The target is the sulfurtransferase TusA from Hyphomicrobiales.

Target sequence: MTDAPPVLDLSGLKCPLPVLRTRKALRGLEPGAQLTVLCTDPVSVIDIPHLVTQEGDRLVSQGRDEGVFRFTIEKGGA

Starting nanobody, numbered sequentially along the chain: QVQLQESGGGLVQAGGSLRLSCAASGSTSSIDAMGWYRQAPGKQREFVAISISGVELYAGSVKGRFTISRDNAKNTVYLQMNSLEPEDTAVYYCNVDSGDTEYWGQGTQVTVSA

Predicted starting complex, target first:
């Protein structure tokens, strides 16, 4: 069974907080490590993918389940 | 608006333990990330550990040896440092996010002797 990435639950937070907290967590990861982020602010659908590109990381998957947006991100190399 | 008070640094022999504390005061109701960074002489400041929205993340070099924890009633974050090595010698800085603002402590020296 593959270990799941840690889940950063940012539900209830509104712009700009989901981006700020996601950036902070991503910068604490080793290259290749993954993080799953949960957001409820609809702006996150635009802002999180944009942040992932800005950080040079990779958006592995994204989805939506009952008003919760989910993003799985892989930390890029140096 | 947020004031940080670090403590717990000092001199310790290799293999020993220290616990760092960082107490936040002032406008603390929006704090949701508290963590630790360190800077050794001649090196860039590096991430050590963070507690963010109930998730703890650690730098690879300290994983398994360091444990971050929080006492939310006291708005205090702790770093329990076990199995210390000379390479852990650095100034350790408390870092706190409150709302959209980031705060840094003044730093506390940790020195690990062989």
């Amino acid at each position: 069974m593959t270990d799941a990435p840690p889940v950063l639950d940012l539900s209830g937070l509104k712009c700009p907080l989901p981006v700020l907290r996601t950036r902070k967590a991503l910068r604490g990861l080793e290259p290749g490590a993954q993080l799953t982020v949960l957001c409820t602010d609809p702006v996150s659908v635009i802002d999180i993918p944009h942040l992932v590109t800005q950080e040079g990381d990779r958006l592995v998957s994204q989805g939506r389940d009952e008003g919760v947006f989910r993003f799985t991100i892989e930390k890029g190399g140096a | 608006q947020v004031q940080l008070q670090e403590s717990g640094g000092g001199l310790v022999q290799a293999g020993g333990s220290l616990r760092l504390s960082c107490a936040a005061s002032g406008s603390t109701s929006s704090i949701d990330a508290m963590g630790w960074y360190r800077q050794a002489p001649g090196k860039q400041r590096e991430f050590v550990a963070i507690s963010i929205s109930g998730v703890e993340l650690y730098a690879g070099s300290v994983k398994g040896r360091f444990t971050i924890s929080r006492d939310n009633a006291k708005n205090t974050v702790y770093l329990q440092m076990n199995s210390l090595e000379p390479e852990d010698t650095a100034v350790y800085y408390c870092n706190v996010d409150s709302g959209d603002t980031e705060y840094w402590g003044q730093g506390t020296q940790v020195t690990v002797s062989a």

All structures and binding effects described here are computed, and none is measured.

The first trial combines Val55Phe in the binder's CDR2 with Asp100Ala in CDR3, and this form is predicted to grip the target more tightly. Valine rests only against the target's Leu8, whereas the phenyl ring spreads across Pro6, Val7, Leu8 and Leu35, a hydrophobic patch on and beside the target's strands. Position 100 stays peripheral, grazing the target's Leu17 and Leu20 before and after. Nearby, binder Leu57 gains contact with target Gly28, while binder Ile52 loses target Lys24. Broader nonpolar coverage is a plausible source of the gain, although the two changes are not separated. Both enter the baseline, the best design so far.

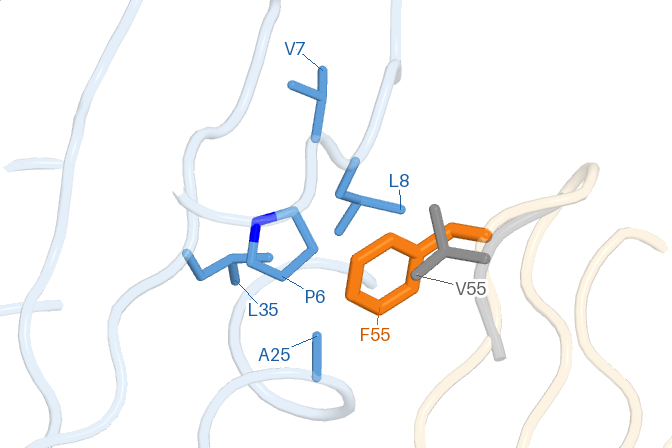
Val55Phe beside target Pro6, Val7, Leu8, Ala25 and Leu35, with the old side chain gray, the new one orange and target residues blue. Throughout, dashed lines are the polar contacts of just the one model drawn; some don't hold up in repeat predictions, and the text doesn't count them.

With Asp32Trp in CDR1, predicted binding comes out much weaker than for the baseline. The aspartate forms a salt bridge with Arg21 on the target's helix. Tryptophan lies against target Leu20, Arg21 and Lys24 but has no charge to offer. Binder Ile52 regains Lys24, yet Arg21 also loses its salt bridge to binder Asp97 and its hydrogen bond to the binder's Gly99 backbone. The bulky ring appears to disturb a whole polar network, and Asp32 stays.

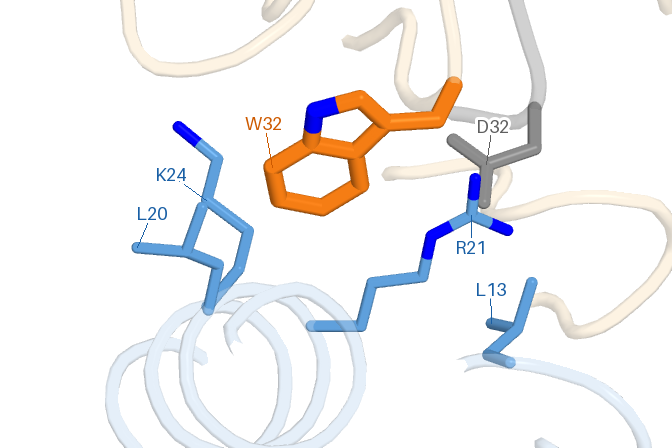
Asp32Trp beside target Leu13, Leu20, Arg21 and Lys24.

Looking at Ile52Thr together with Leu57Lys, both in CDR2, the computed binding verdict is strongly unfavorable. In the baseline, Ile52 sits against the target's Leu8 and Arg21, and Leu57 covers its Ala25, Gly28 and Leu29. The variant cannot be placed reliably on the target, so its contacts are unknown. Both changes bring polarity to largely nonpolar contacts, and either could be responsible. Neither is kept.

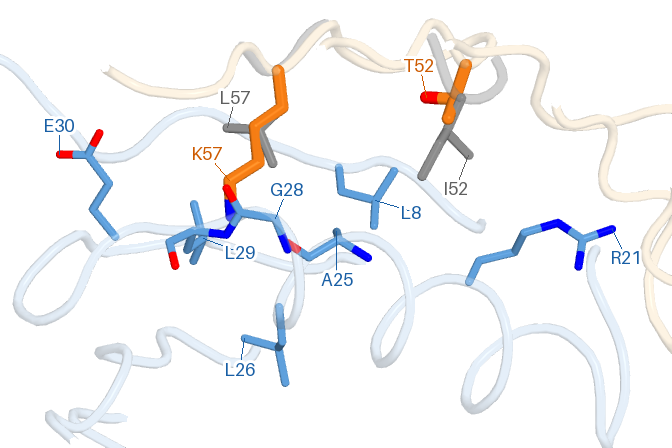
Leu57Lys and Ile52Thr laid onto the earlier design's pose, with target Leu8, Arg21, Ala25, Leu26, Gly28, Leu29 and Glu30.

The Ser53Lys form of the binder is predicted to hold the target more tightly. Serine at this CDR2 position makes no lasting contact, while lysine reaches Leu10 and Leu13 in a target loop. No salt bridge appears, so the benefit probably comes from the hydrocarbon portion of the long side chain lying against the leucines. Lys53 joins Phe55 and Ala100 in the baseline.

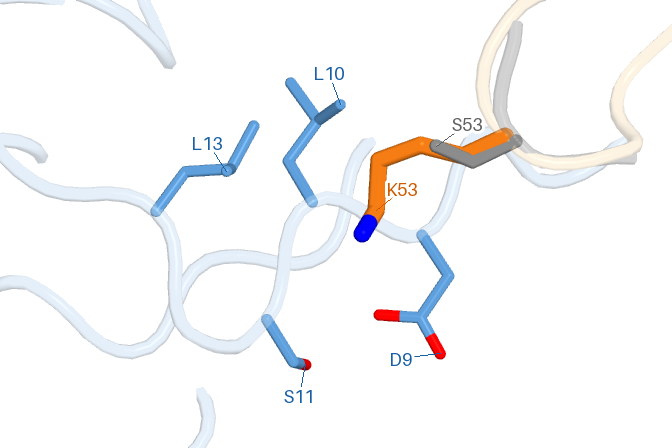
Ser53Lys beside target Asp9, Leu10, Ser11 and Leu13.

With Asp32Trp and the CDR3 change Gly99Ser together, modelled binding is much weaker than for the new baseline. Tryptophan again trades the salt bridge to target Arg21 for contact with Leu20, Arg21 and Lys24. Ser99 lacks glycine's backbone hydrogen bond to Arg21 and only brushes the target's Leu17 and Leu20. Binder Ile52 and Asp97 no longer nestle against Arg21, and binder Lys53 loses target Leu13. Since Asp32Trp alone already produces a large drop and breaks that backbone bond, serine's own effect is unclear. The pair is dropped.

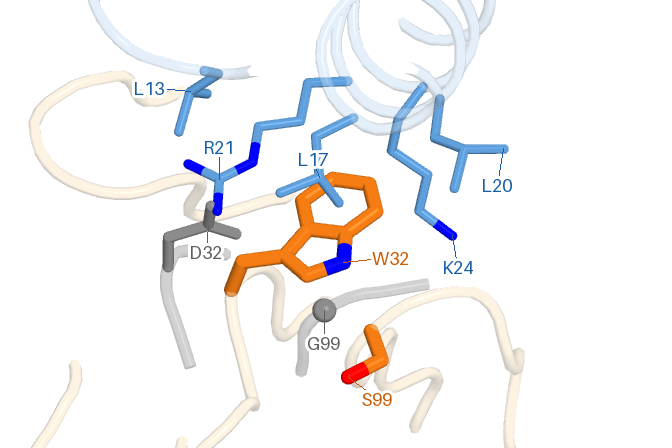
Asp32Trp and Gly99Ser beside target Leu13, Leu17, Leu20, Arg21 and Lys24.

For Asp97Trp in CDR3, the predicted effect on binding is strongly unfavorable. Asp97 lies against both Arg21 and Lys24 of the target and forms a salt bridge with each. With tryptophan, no dependable binding arrangement emerges. A large neutral ring is presumably a poor substitute for a small anion between positive charges, and the baseline stands.

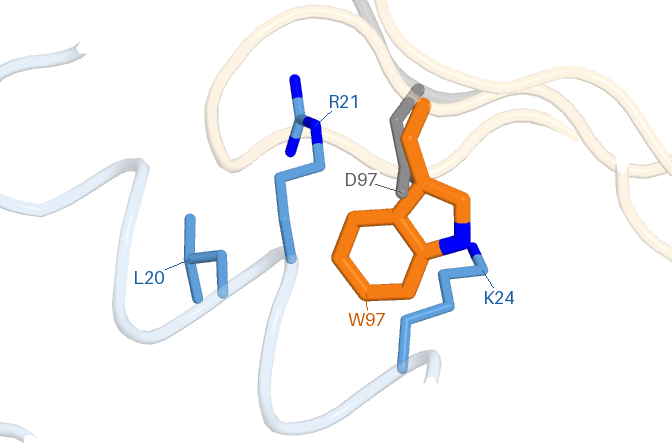
Asp97Trp laid onto the earlier design's pose, with target Leu20, Arg21 and Lys24.

The Ile52Lys form is expected to grip the target far less tightly. In the current baseline, Ile52 touches the target's Leu8, Arg21 and Ala25, spanning strand and helix. The lysine variant's position on the target is uncertain. In the baseline arrangement, it would bring a positive charge into nonpolar surroundings next to Arg21, which may explain the loss. Isoleucine is retained.

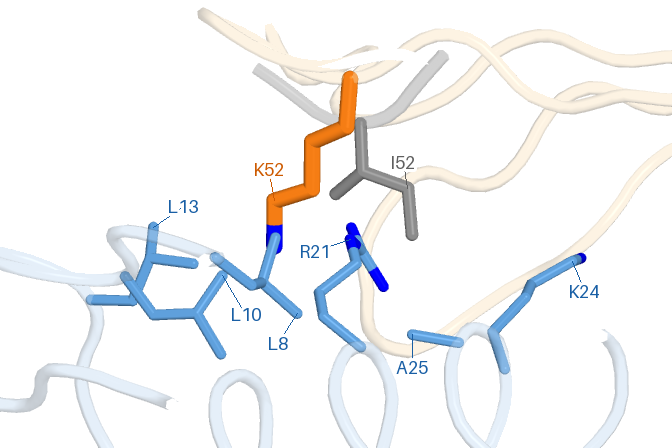
Ile52Lys laid onto the earlier design's pose, with target Leu8, Leu10, Leu13, Arg21, Lys24 and Ala25.

With Gly99Met, computed binding comes out about equal to the baseline. Methionine preserves the backbone hydrogen bond to target Arg21 and adds contact with target Leu17. This CDR3 position thus seems to have room for a side chain, though the contacts do not explain why the extra packing brings no clear gain. The baseline keeps glycine.

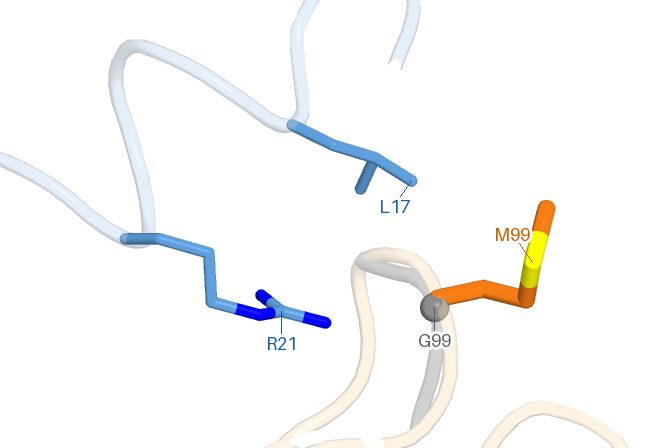
Gly99Met beside target Leu17 and Arg21.

Looking at Asp97Gly, the predicted binding verdict is unfavorable. Removing the side chain removes the salt bridges to target Arg21 and Lys24, leaving only a glancing contact with Arg21. The binder's framework Tyr37 gains a hydrogen bond to Lys24, apparently too little to compensate. The loss is milder than with tryptophan, suggesting that missing charge is costly here and added bulk more so. Asp97 stays.

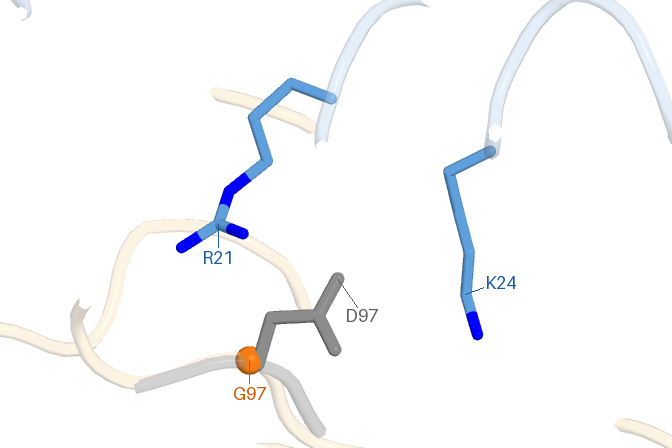
Asp97Gly beside target Arg21 and Lys24.

The form carrying Leu57Lys alone is predicted to hold the target far less tightly. Leucine covers the target's Ala25, Gly28 and Leu29, where the helix runs into a loop, and with lysine the complex has no well-defined arrangement. This surface probably accommodates a charge poorly. The change is rejected, and it could by itself account for the earlier result with Ile52Thr, leaving threonine's effect unknown.

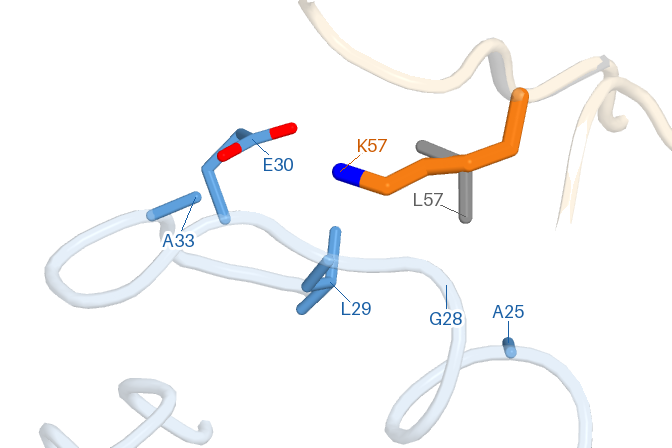
Leu57Lys laid onto the earlier design's pose, with target Ala25, Gly28, Leu29, Glu30 and Ala33.

With Asn95Gln and Asp97Glu, each lengthening a CDR3 side chain by one methylene, predicted binding is much weaker than for the baseline. Asn95 forms a hydrogen bond with target Lys24, which Gln95 only skims. Glu97 keeps the salt bridges to Arg21 and Lys24 but no longer lies snugly against Arg21, and binder Tyr37 gains a hydrogen bond to Lys24. The chemical groups are conserved, so their exact reach seems to matter, although the loss cannot be assigned to either change. Neither is carried forward.

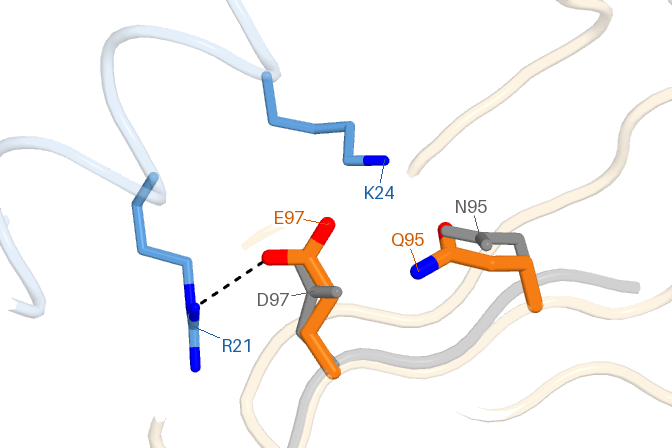
Asp97Glu and Asn95Gln beside target Arg21 and Lys24.

For Phe55Ser combined with Asp97Glu, the modelled effect on binding is strongly unfavorable. Serine forms hydrogen bonds to the target backbone at Val7 and Asp9, but of the ring's nonpolar contacts it keeps only Leu8. Glu97 retains the aspartate's packing and salt bridges. Binder Leu57 exchanges target Gly28 and Leu29 for Pro6, binder Lys53 bonds to the backbone of target Ser11, and binder Tyr37 meets Lys24. The new hydrogen bonds may be poor repayment for lost hydrophobic coverage, but glutamate, present in this poor result and the previous one, could also contribute. The baseline is unchanged.

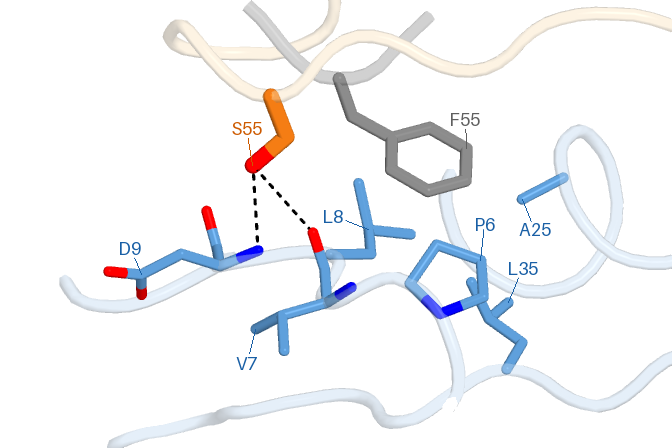
Phe55Ser beside target Pro6, Val7, Leu8, Asp9, Ala25 and Leu35.

The Leu57Gln form is expected to grip the target less tightly. Glutamine keeps contact with the target's Ala25 and Gly28 and adds a hydrogen bond to the Ala25 backbone, but loses Leu29. A neutral polar group costs less than lysine does, yet the site appears to prefer a fully nonpolar one. Leu57 stays.

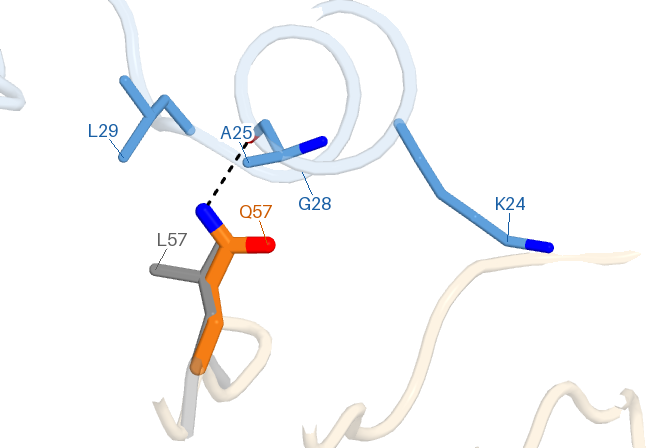
Leu57Gln beside target Lys24, Ala25, Gly28 and Leu29.

With Ile52Tyr, computed binding comes out far weaker than for the baseline. Isoleucine fits among the target's Leu8, Arg21 and Ala25, whereas the tyrosine variant yields no trustworthy placement. The ring and its hydroxyl may be too large or too polar for that space, and the change is discarded.

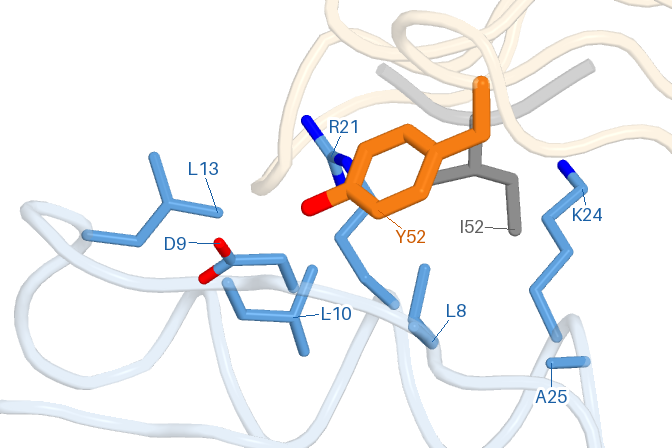
Ile52Tyr laid onto the earlier design's pose, with target Leu8, Asp9, Leu10, Leu13, Arg21, Lys24 and Ala25.

Looking at Phe55Arg, the predicted binding verdict is strongly unfavorable. Phenylalanine covers the target's Pro6, Val7, Leu8 and Leu35, and with arginine the binding arrangement becomes uncertain. Arginine is also large and has a flat end, but its charged group is costly to remove from water. This patch therefore seems to need nonpolar character as well as size, and Phe55 stays.

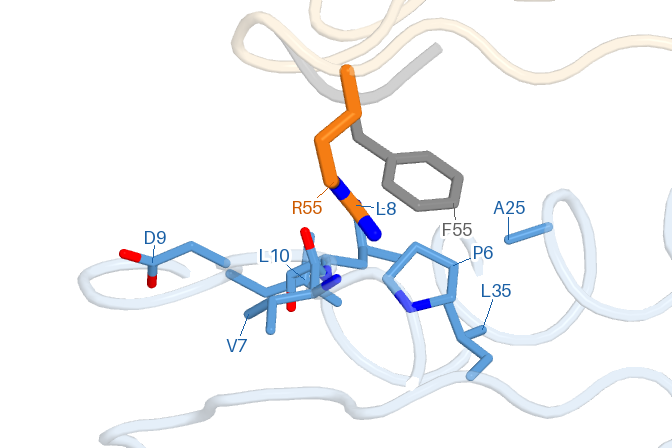
Phe55Arg laid onto the earlier design's pose, with target Pro6, Val7, Leu8, Asp9, Leu10, Ala25 and Leu35.

The Ile52Gly form is predicted to hold the target far less tightly. Glycine has no side chain to set against the target's Leu8, Arg21 and Ala25, and the variant cannot be positioned with confidence. It may leave a cavity or loosen CDR2. With lysine and tyrosine also faring badly, the likely requirement is a medium-sized hydrophobic residue, and Ile52 remains.

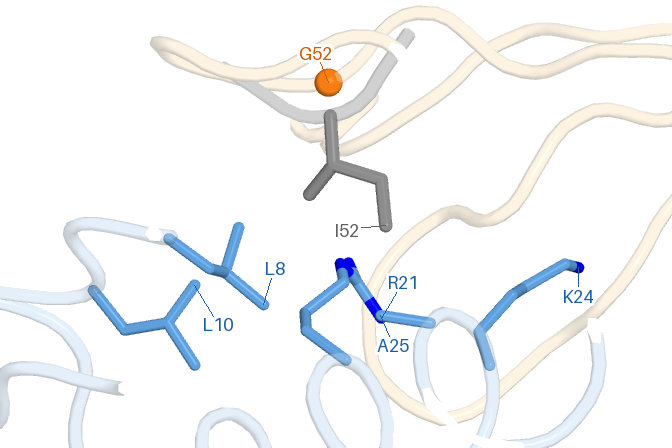
Ile52Gly laid onto the earlier design's pose, with target Leu8, Leu10, Arg21, Lys24 and Ala25.

The best design overall carries Ser53Lys, Val55Phe and Asp100Ala. It is predicted to bind far better than the starting nanobody, and its interface is modelled with confidence.

Final sequence: QVQLQESGGGLVQAGGSLRLSCAASGSTSSIDAMGWYRQAPGKQREFVAISIKGFELYAGSVKGRFTISRDNAKNTVYLQMNSLEPEDTAVYYCNVDSGATEYWGQGTQVTVSA

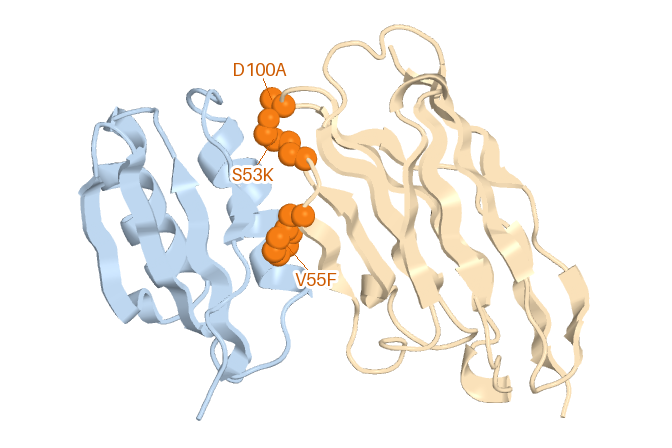
The whole final complex, with the target pale blue, the binder pale orange and side chains that differ from the start shown as orange spheres.

The predictions favor a binder that meets this target with a hydrophobic CDR2 and a compact polar cluster. In CDR2, they favor an aromatic ring at 55 over the target's Pro6, Val7, Leu8 and Leu35, isoleucine at 52 between strand and helix, and leucine at 57 over the helix end. Binder position 53 benefits from a side chain long enough to reach target Leu10 and Leu13, as lysine does.

In the cluster, binder Asp32 and Asp97 pair with target Arg21, which also bonds to the binder backbone at 99, while binder Asn95, Asp97 and Glu102 engage target Lys24. Position 99 accepts methionine without clear benefit. Glu102 is never varied, nor are the framework contacts of Phe47, Ile50 and Gly60 with target Gly28, Lys24 and Glu30, respectively, so their importance is untested.

The predictions disfavor positive charge at binder positions 52, 55 and 57, a much larger or smaller residue at 52, tryptophan at 32 or 97, loss of the acid at 97, and lengthening 95 and 97 together. In these trials, designs that gain a hydrogen bond while giving up hydrophobic coverage or salt bridges are consistently predicted to bind more weakly.